Designing a nanobody against thioredoxin

The target is thioredoxin from Candidatus Berkelbacteria: MPGKVEELKEKEFNDKTKKGIVLLDFWAKWCHTCKTVEPHLDEIANKYHGKMKFYKVNVNENPWLSSRFGVMSLPNILILKNGKVIEQIIGLVSKKAIEDKIKKVLL

The starting nanobody, numbered sequentially along its chain, is: EVQLQESGGGLVQAGGSLRLSCAASGSIRKIYQAGWYRQAPGKQREVVAVINDSGKTYYVDSVKGRFTISRDNAKNTVYLQMNSLKPEDTAVYYCNVMLYSDDFRAEWGKGTLVTVSS

Predicted starting complex, target first:
Amino acid sequence: MPGKVEELKEKEFNDKTKKGIVLLDFWAKWCHTCKTVEPHLDEIANKYHGKMKFYKVNVNENPWLSSRFGVMSLPNILILKNGKVIEQIIGLVSKKAIEDKIKKVLL
Amino acid sequence: EVQLQESGGGLVQAGGSLRLSCAASGSIRKIYQAGWYRQAPGKQREVVAVINDSGKTYYVDSVKGRFTISRDNAKNTVYLQMNSLKPEDTAVYYCNVMLYSDDFRAEWGKGTLVTVSS
């Protein structure tokens, strides 16, 4: 089945992100460029299905999570390895830029 | 550009109170959400309190019932009322904000030191 970027809420965060490689996409409805990035992440999530997990976090509904990671602007993409942030991508970026970071992490 | 200035810190006895202020100045970008953070010596910066645009608030467990975050949108100012202070609240306190902007962000300020003596 195709991979997807699943919505993640505060209560399930630790259980879903403490192991393996996880990408977190922080977004909000008012964020115009987040909508440009979302299709890139949908395609990437499908391509890397089974190798890592992909979640999105609505900052209005989960201000604690975004603040915990010091997320001060959107779009904001974090890559975690075993619960620790190892990469961050801020702002409007190309699909290739995101994928290059993922390839680096999966090496 | 948005600039942040924290104030209101100082030395206080355990059980005392302090009110921190964070003034945001510069661009007329509206604040989407604001937070107070603290960093004790030798520890990582941790989030203490958050308030979003709708007024919904969140607190770390260790300060619930003692600290209150609030904001004055007309003044672009964020407050942290700290009551029943404990020595473990000793830290440099920082504010930060997320703006309604894809392009603009506030940088961390210098912070304000809060020292709670036993």

All structures and binding outcomes here are computed predictions, with no affinity measurements behind them.

The first variant makes the nanobody changes Val50→Tyr + Tyr100→Thr and is predicted to bind far worse than the start. Originally, Val50 in CDR2 rests against target Pro63 and Trp64, while Tyr100 in CDR3 meets target Trp30. The variant has no reliable placement on the target, so its contacts cannot be read. Tyrosine may crowd the space valine occupies, and threonine may cover Trp30 poorly, but the two effects cannot be separated.

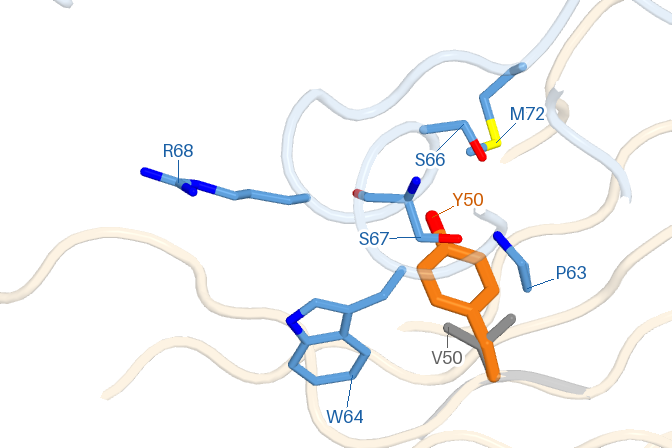
Val50→Tyr is overlaid on the starting pose, with the old side chain gray, the new one orange, and target residues including Pro63, Trp64 and Ser67 blue. Throughout, dashed lines are the polar contacts of just the one model drawn; some don't hold up in repeat predictions, and the text doesn't count them.

Tyr58→Arg + Tyr100→Leu ranks about level with the start, which remains the current lead. In CDR2, Tyr58 lies against target Pro63 and Trp64. Arginine keeps the tryptophan contact and exchanges the proline contact for a salt bridge to target Glu10, perhaps an even trade. Leu100 still reaches target Trp30, suggesting that this contact does not require an aromatic ring.

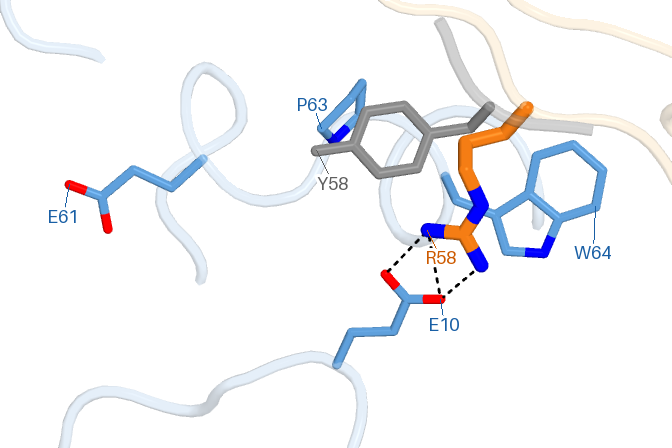
Tyr58→Arg is shown with target Glu10, Glu61, Pro63 and Trp64.

With Leu99→Tyr + Arg105→Lys, both in CDR3, the design ranks far lower. In the current lead, Leu99 only grazes target Trp30, and Arg105 leans on target Ser73. No dependable complex emerges for the variant. Lysine preserves the positive charge, so the cost may lie in losing arginine's broad guanidinium group or in fitting a ring at position 99.

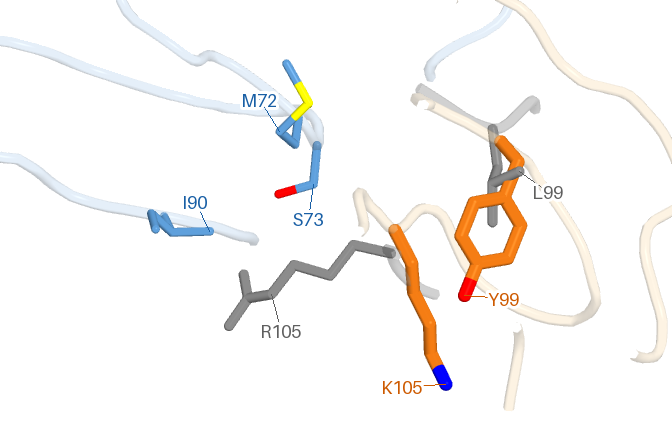
Leu99→Tyr + Arg105→Lys is overlaid on the earlier pose, with target Met72, Ser73 and Ile90.

Val50→Phe + Val97→Met is predicted to bind far worse. Val97 in CDR3 hardly reaches target Met72, whereas Val50 sits directly on target Pro63 and Trp64. The variant's binding position is uncertain. A second aromatic residue faring badly at position 50 suggests limited room, although each comes with another change.

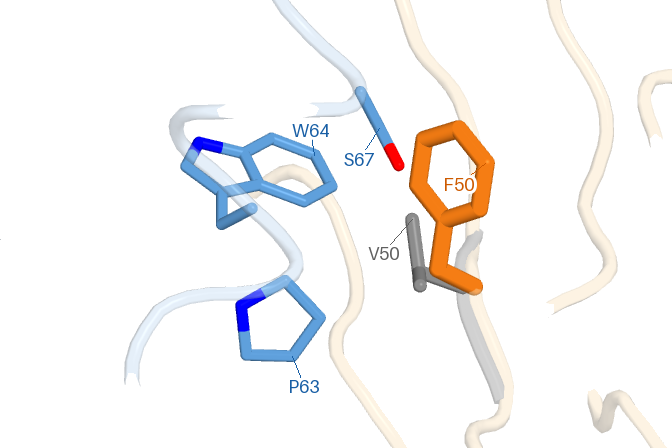
Val50→Phe is superimposed on the earlier pose beside target Pro63, Trp64 and Ser67.

Next, Tyr32→Ile + Leu99→Tyr ranks far lower than the current lead. Tyr32 in CDR1 touches target Trp30, Val59 and Asn60, and hydrogen-bonds to both the backbone and side chain of Asn60. The variant cannot be placed with confidence. Isoleucine has neither the ring nor the hydroxyl, a plausible cost, but Leu99→Tyr has now appeared in two poor variants and may also contribute.

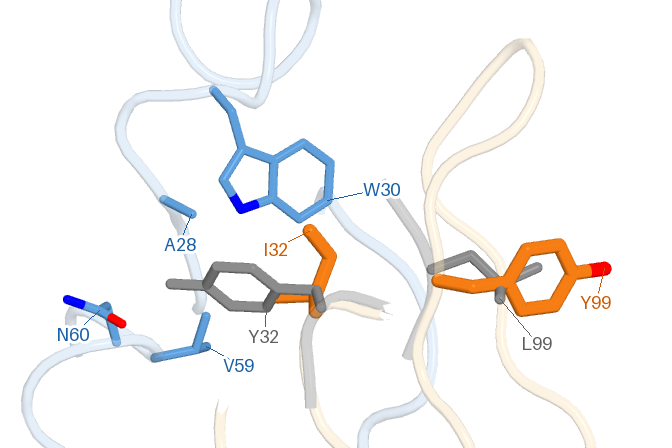
Tyr32→Ile + Leu99→Tyr is overlaid on the earlier pose with target Ala28, Trp30, Val59 and Asn60.

Gln33→Leu, a single change in CDR1, is predicted to bind better and becomes the current lead. Glutamine touches target Pro63 and hydrogen-bonds to target Ser66 and Ser67; leucine instead settles against target Val59 and Asn60. Its neighbours adjust too. Binder Asn52 gains packing and a hydrogen bond at target Asn60, and binder Tyr32 exchanges target Val59 for Ala28, while binder Asn96 and Met98 leave target Met72. A well-fitted nonpolar side chain, with the rearrangement it allows, appears to be worth more than the lost hydrogen bonds, which must compete with water.

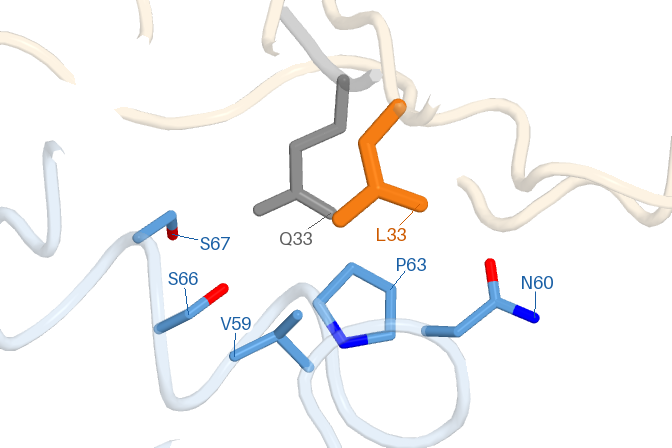
Gln33→Leu is shown among target Val59, Asn60, Pro63, Ser66 and Ser67.

Leu33→Gln + Asp103→Asn ranks lower. Glutamine returns to target Pro63 and Ser67, and binder Asn52 loses its bond to the backbone of target Asn60. In CDR3, residue 103 keeps its backbone pairing with target Leu74 and, as asparagine, adds a hydrogen bond to the backbone of target Leu92. Given the preceding variant, losing leucine is the likelier cause.

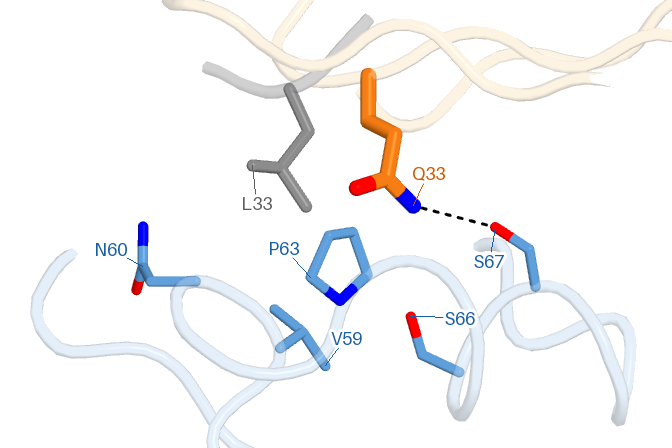
Leu33→Gln appears with target Val59, Asn60, Pro63 and Ser67.

Asp53→Ser + Tyr58→Met ranks higher, and both CDR2 changes are carried forward. Residue 53 already bonds to target Asn60 through its backbone, and serine adds a hydrogen bond from its small hydroxyl side chain. Flexible Met58 keeps tyrosine's contact with target Trp64 but gives up Pro63. Binder Lys56 also gains a bond to the backbone of target Glu61. The richer polar network may explain the gain, though neither change is tested alone.

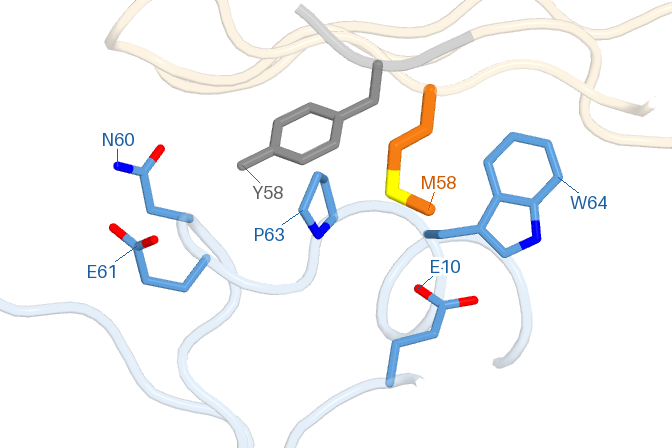
Tyr58→Met is shown near target Glu10, Glu61, Pro63 and Trp64.

The variant Tyr59→Thr + Ala106→Gly is predicted to bind worse. Binder position 59 in CDR2 only brushes target Trp64 with either side chain. Ala106 in CDR3 both pairs backbones with target Met72 and packs against it, and glycine keeps only the hydrogen bond. The bond from binder Lys56 to target Glu61 also disappears. Removing alanine's methyl group may cost packing and loosen the loop.

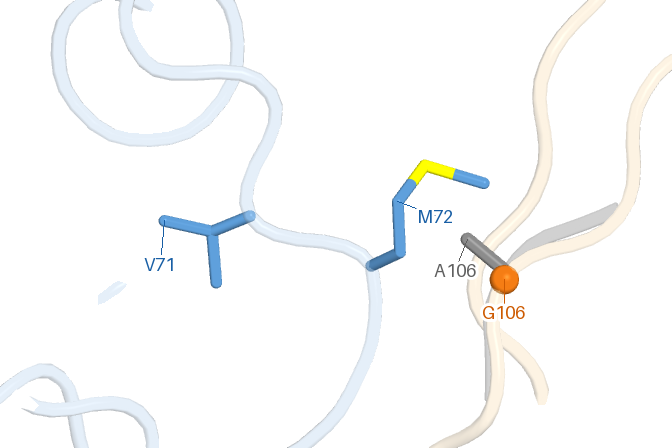
Ala106→Gly is shown beside target Val71 and Met72.

Val50→Leu + Glu107→Trp is predicted to bind better, and the pair joins the current lead. Leucine retains valine's contacts with target Pro63 and Trp64 and extends to Ser67. Binder Met58 now reaches target Pro63, although binder Val60 leaves target Trp64 and binder Lys56 loses its bond to target Glu61. Residue 107 in CDR3 scarcely meets target Met72 before or after. The contacts therefore point toward leucine filling space along the target helix, without excluding a contribution from tryptophan.

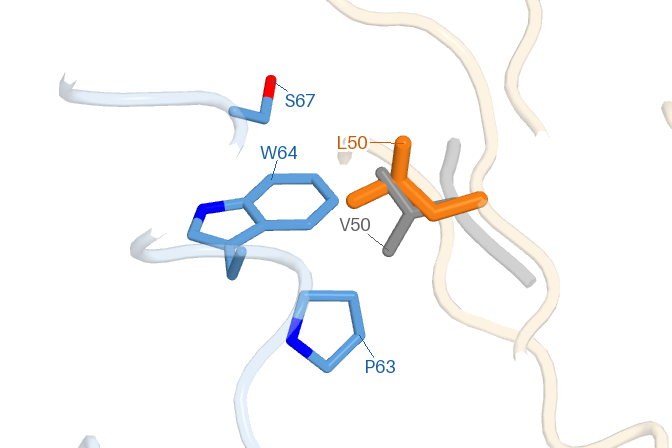
Val50→Leu is shown against target Pro63, Trp64 and Ser67.

Tyr59→His + Asp102→Tyr ranks far lower. In the current lead, binder Tyr59 is peripheral, and Asp102 in CDR3 bonds through its backbone to target Thr33. The variant yields no trustworthy binding arrangement. Since tyrosine could in principle make the same backbone bond, the contacts do not explain the drop.

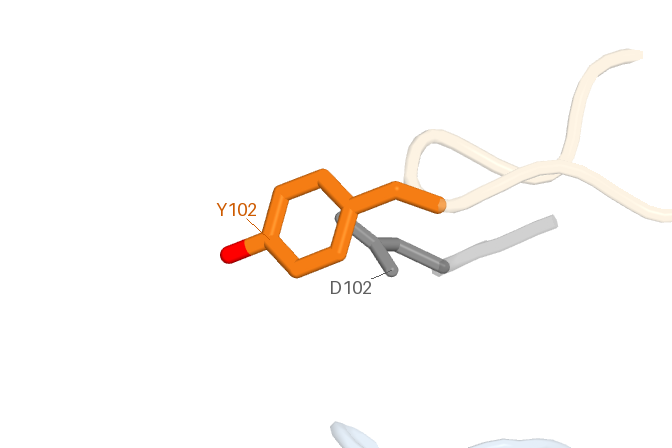
Asp102→Tyr is shown with no target residue near enough to draw.

With Leu33→Ala + Phe104→Tyr, the nanobody is predicted to bind far worse. Phe104 in CDR3 nestles among target Ala28, Trp30, Cys31 and Leu74, a largely nonpolar patch where an added hydroxyl may be hard to bury. Alanine, meanwhile, may be too short to replace Leu33 on target Val59 and Asn60. With the variant's placement unresolved, either could be responsible.

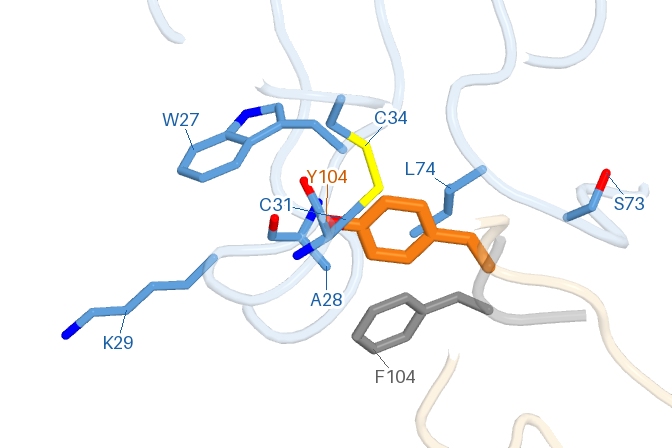
Phe104→Tyr is overlaid on the earlier pose among target residues including Ala28, Cys31 and Leu74.

Leu33→Gln + Arg105→Gly ranks far lower, and no convincing complex is obtained. Leucine's fit against target Val59 and Asn60 is again removed. Arg105 now only skims target Met72 and Ser73, so any further harm from glycine may come from making CDR3 more flexible beside its backbone bonds to the target.

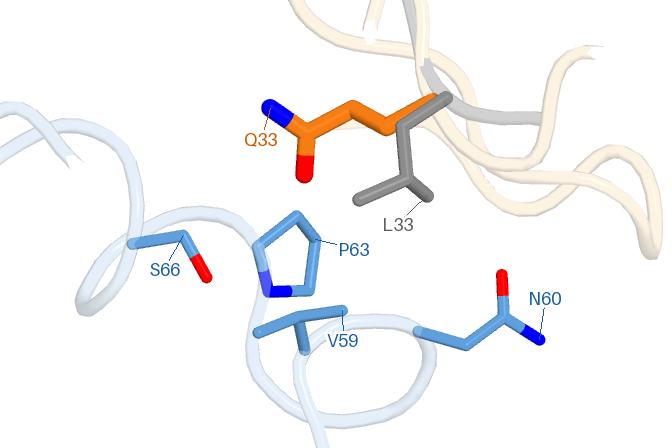
Leu33→Gln is superimposed on the earlier pose with target Val59, Asn60, Pro63 and Ser66.

Tyr32→Lys + Tyr100→Asn is predicted to bind far worse. In the current lead, Tyr32 rests on target Ala28 and Asn60, while Tyr100 makes only glancing contact with target Trp30. Where the variant would sit is unclear. Replacing the more engaged ring with a flexible, charged chain is a plausible cause, though it is not isolated.

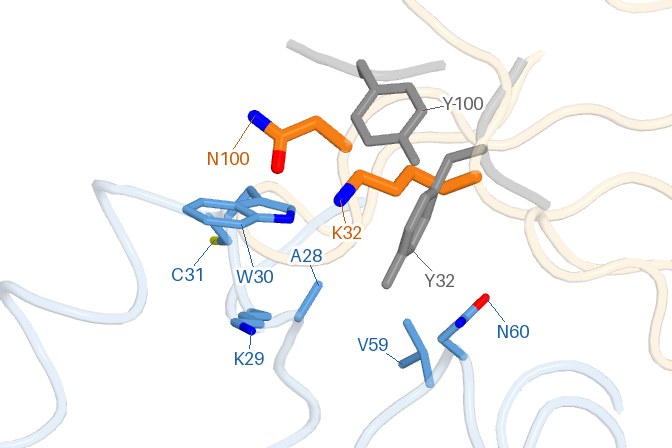
Tyr32→Lys + Tyr100→Asn is overlaid on the earlier pose near target Ala28, Trp30 and Asn60.

Tyr32→Ala + Ala106→Leu ranks far lower. Ala32 touches target Trp30 in place of Ala28 and Asn60, while Leu106 preserves both the backbone bond and the packing at target Met72. Binder Leu33 and Met98 gain contact with target Trp30, and binder Phe104 with target His32. These additions do not rescue the design, perhaps because they cannot replace the broad surface of the tyrosine ring.

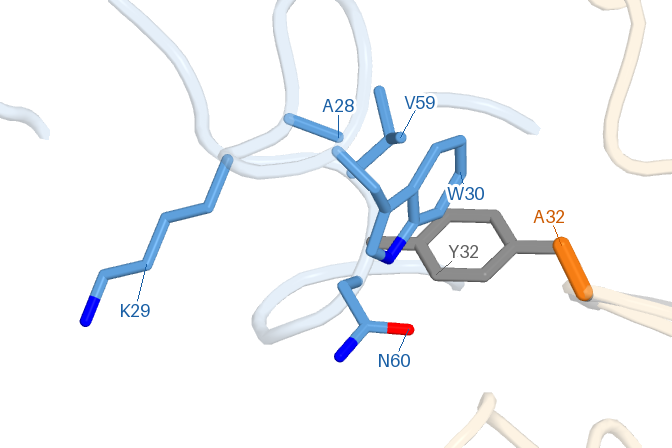
Tyr32→Ala is shown with target Ala28, Trp30, Val59 and Asn60.

On its own, Leu50→Pro is predicted to bind worse. Proline still meets target Pro63 and Trp64 but no longer reaches Ser67, which binder Val47 now touches. Binder Met58 also loses target Pro63. This isolates a preference for leucine over proline, probably reflecting leucine's reach or proline's restriction of the backbone.

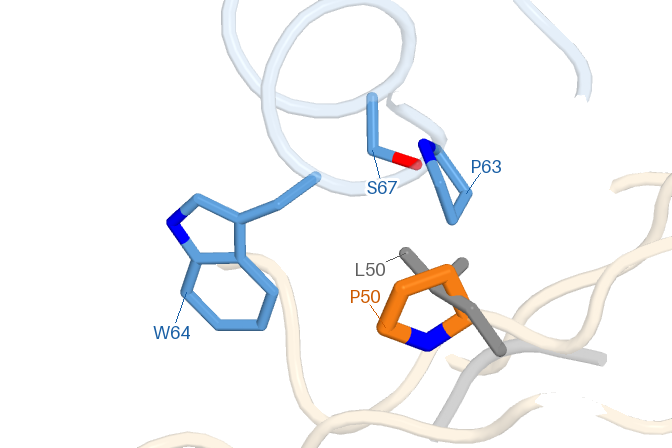
Leu50→Pro appears beside target Pro63, Trp64 and Ser67.

The pair Tyr32→Trp + Ser53→Ala ranks far lower and has no well-defined bound position. Both original residues engage target Asn60. Alanine cannot supply serine's side-chain hydrogen bond, and tryptophan may be too large for tyrosine's place by target Ala28 and Asn60, so the two may disturb the same site.

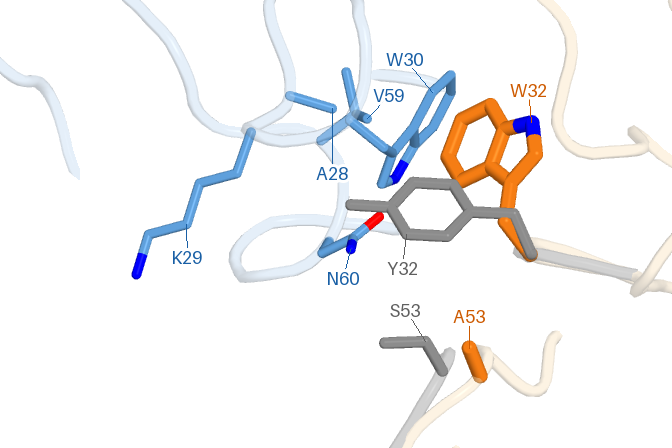
Tyr32→Trp + Ser53→Ala is shown with target Ala28, Trp30, Val59 and Asn60.

Leu33→Tyr + Met98→Ile is predicted to bind far worse. In the current lead, Leu33 lies on target Val59 and Asn60, and Met98 in CDR3 on target Leu74. The variant's model is too uncertain to give new contacts. Tyrosine may overfill leucine's space, and the shorter, branched isoleucine may lack methionine's reach.

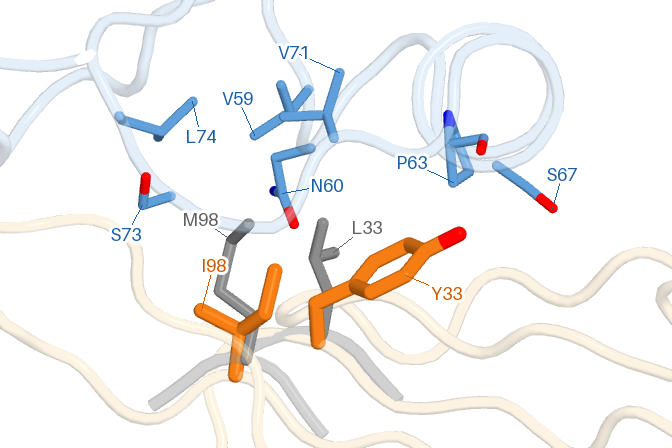
Leu33→Tyr + Met98→Ile is overlaid on the earlier pose with target residues including Val59, Asn60 and Leu74.

Leu33→Ile + Ala106→Leu ranks far lower, and the nanobody adopts a different pose. Ile33 meets target Pro63 and Trp64 rather than Val59 and Asn60. Leu106 loses the backbone bond to target Met72 and only grazes it and Val71. Because Leu106 keeps that bond in an earlier variant, isoleucine's branching near the backbone may contribute to the shift, though both variants carrying Leu106 fare poorly.

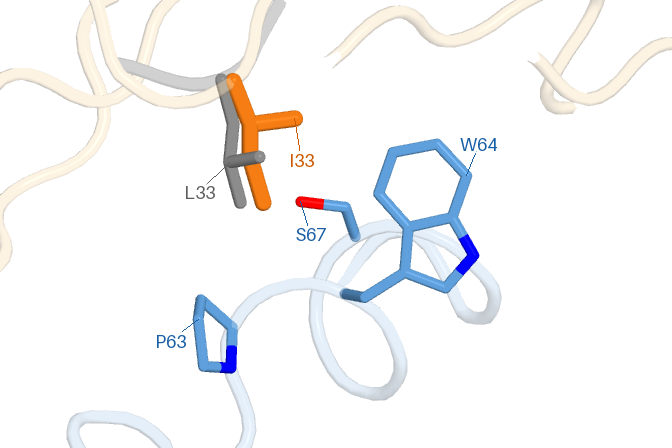
Leu33→Ile is shown with the old binder laid onto the new pose, beside target Pro63, Trp64 and Ser67.

The best design overall carries Gln33→Leu + Val50→Leu + Asp53→Ser + Tyr58→Met + Glu107→Trp. It is predicted to bind far better than the start, with a confidently modelled interface, and its sequence is: EVQLQESGGGLVQAGGSLRLSCAASGSIRKIYLAGWYRQAPGKQREVVALINSSGKTMYVDSVKGRFTISRDNAKNTVYLQMNSLKPEDTAVYYCNVMLYSDDFRAWWGKGTLVTVSS

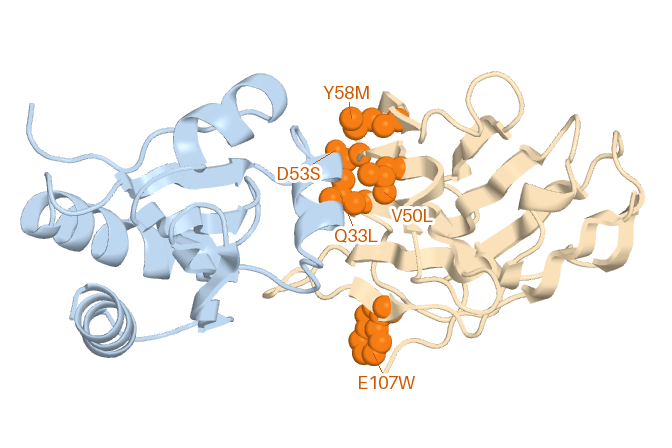
The whole final complex is shown with the target pale blue, the binder pale orange, and side chains that differ from the start as orange spheres.

Against this thioredoxin, the predictions favor closely fitted nonpolar side chains supported by hydrogen bonds. Around target Asn60, they favor binder Tyr32 and Leu33 for packing, with small polar Asn52 and Ser53 supplying bonds. Leu33 has the firmest support, since it improves the ranking alone. Along the target helix bearing Pro63, Trp64 and Ser67, they favor medium-sized nonpolar residues, binder Leu50 and Met58, alongside framework Val47 and a hydrogen bond from framework Tyr37.

In CDR3, the favored arrangement sets Phe104 among target Ala28, Trp30, Cys31 and Leu74, with binder Met98 also on Leu74. The backbones of binder Asp102, Asp103 and Ala106 bond to target Thr33, Leu74 and Met72 respectively, and small Ala106 and framework Trp108 cover that methionine.

The predictions discourage replacing binder Tyr32 or Leu33, putting an aromatic residue or proline at 50, tyrosine at 99, 102 or 104, glycine at 105 or 106, or leucine at 106. Most of these warnings come from paired changes, so they mark risks without assigning individual blame.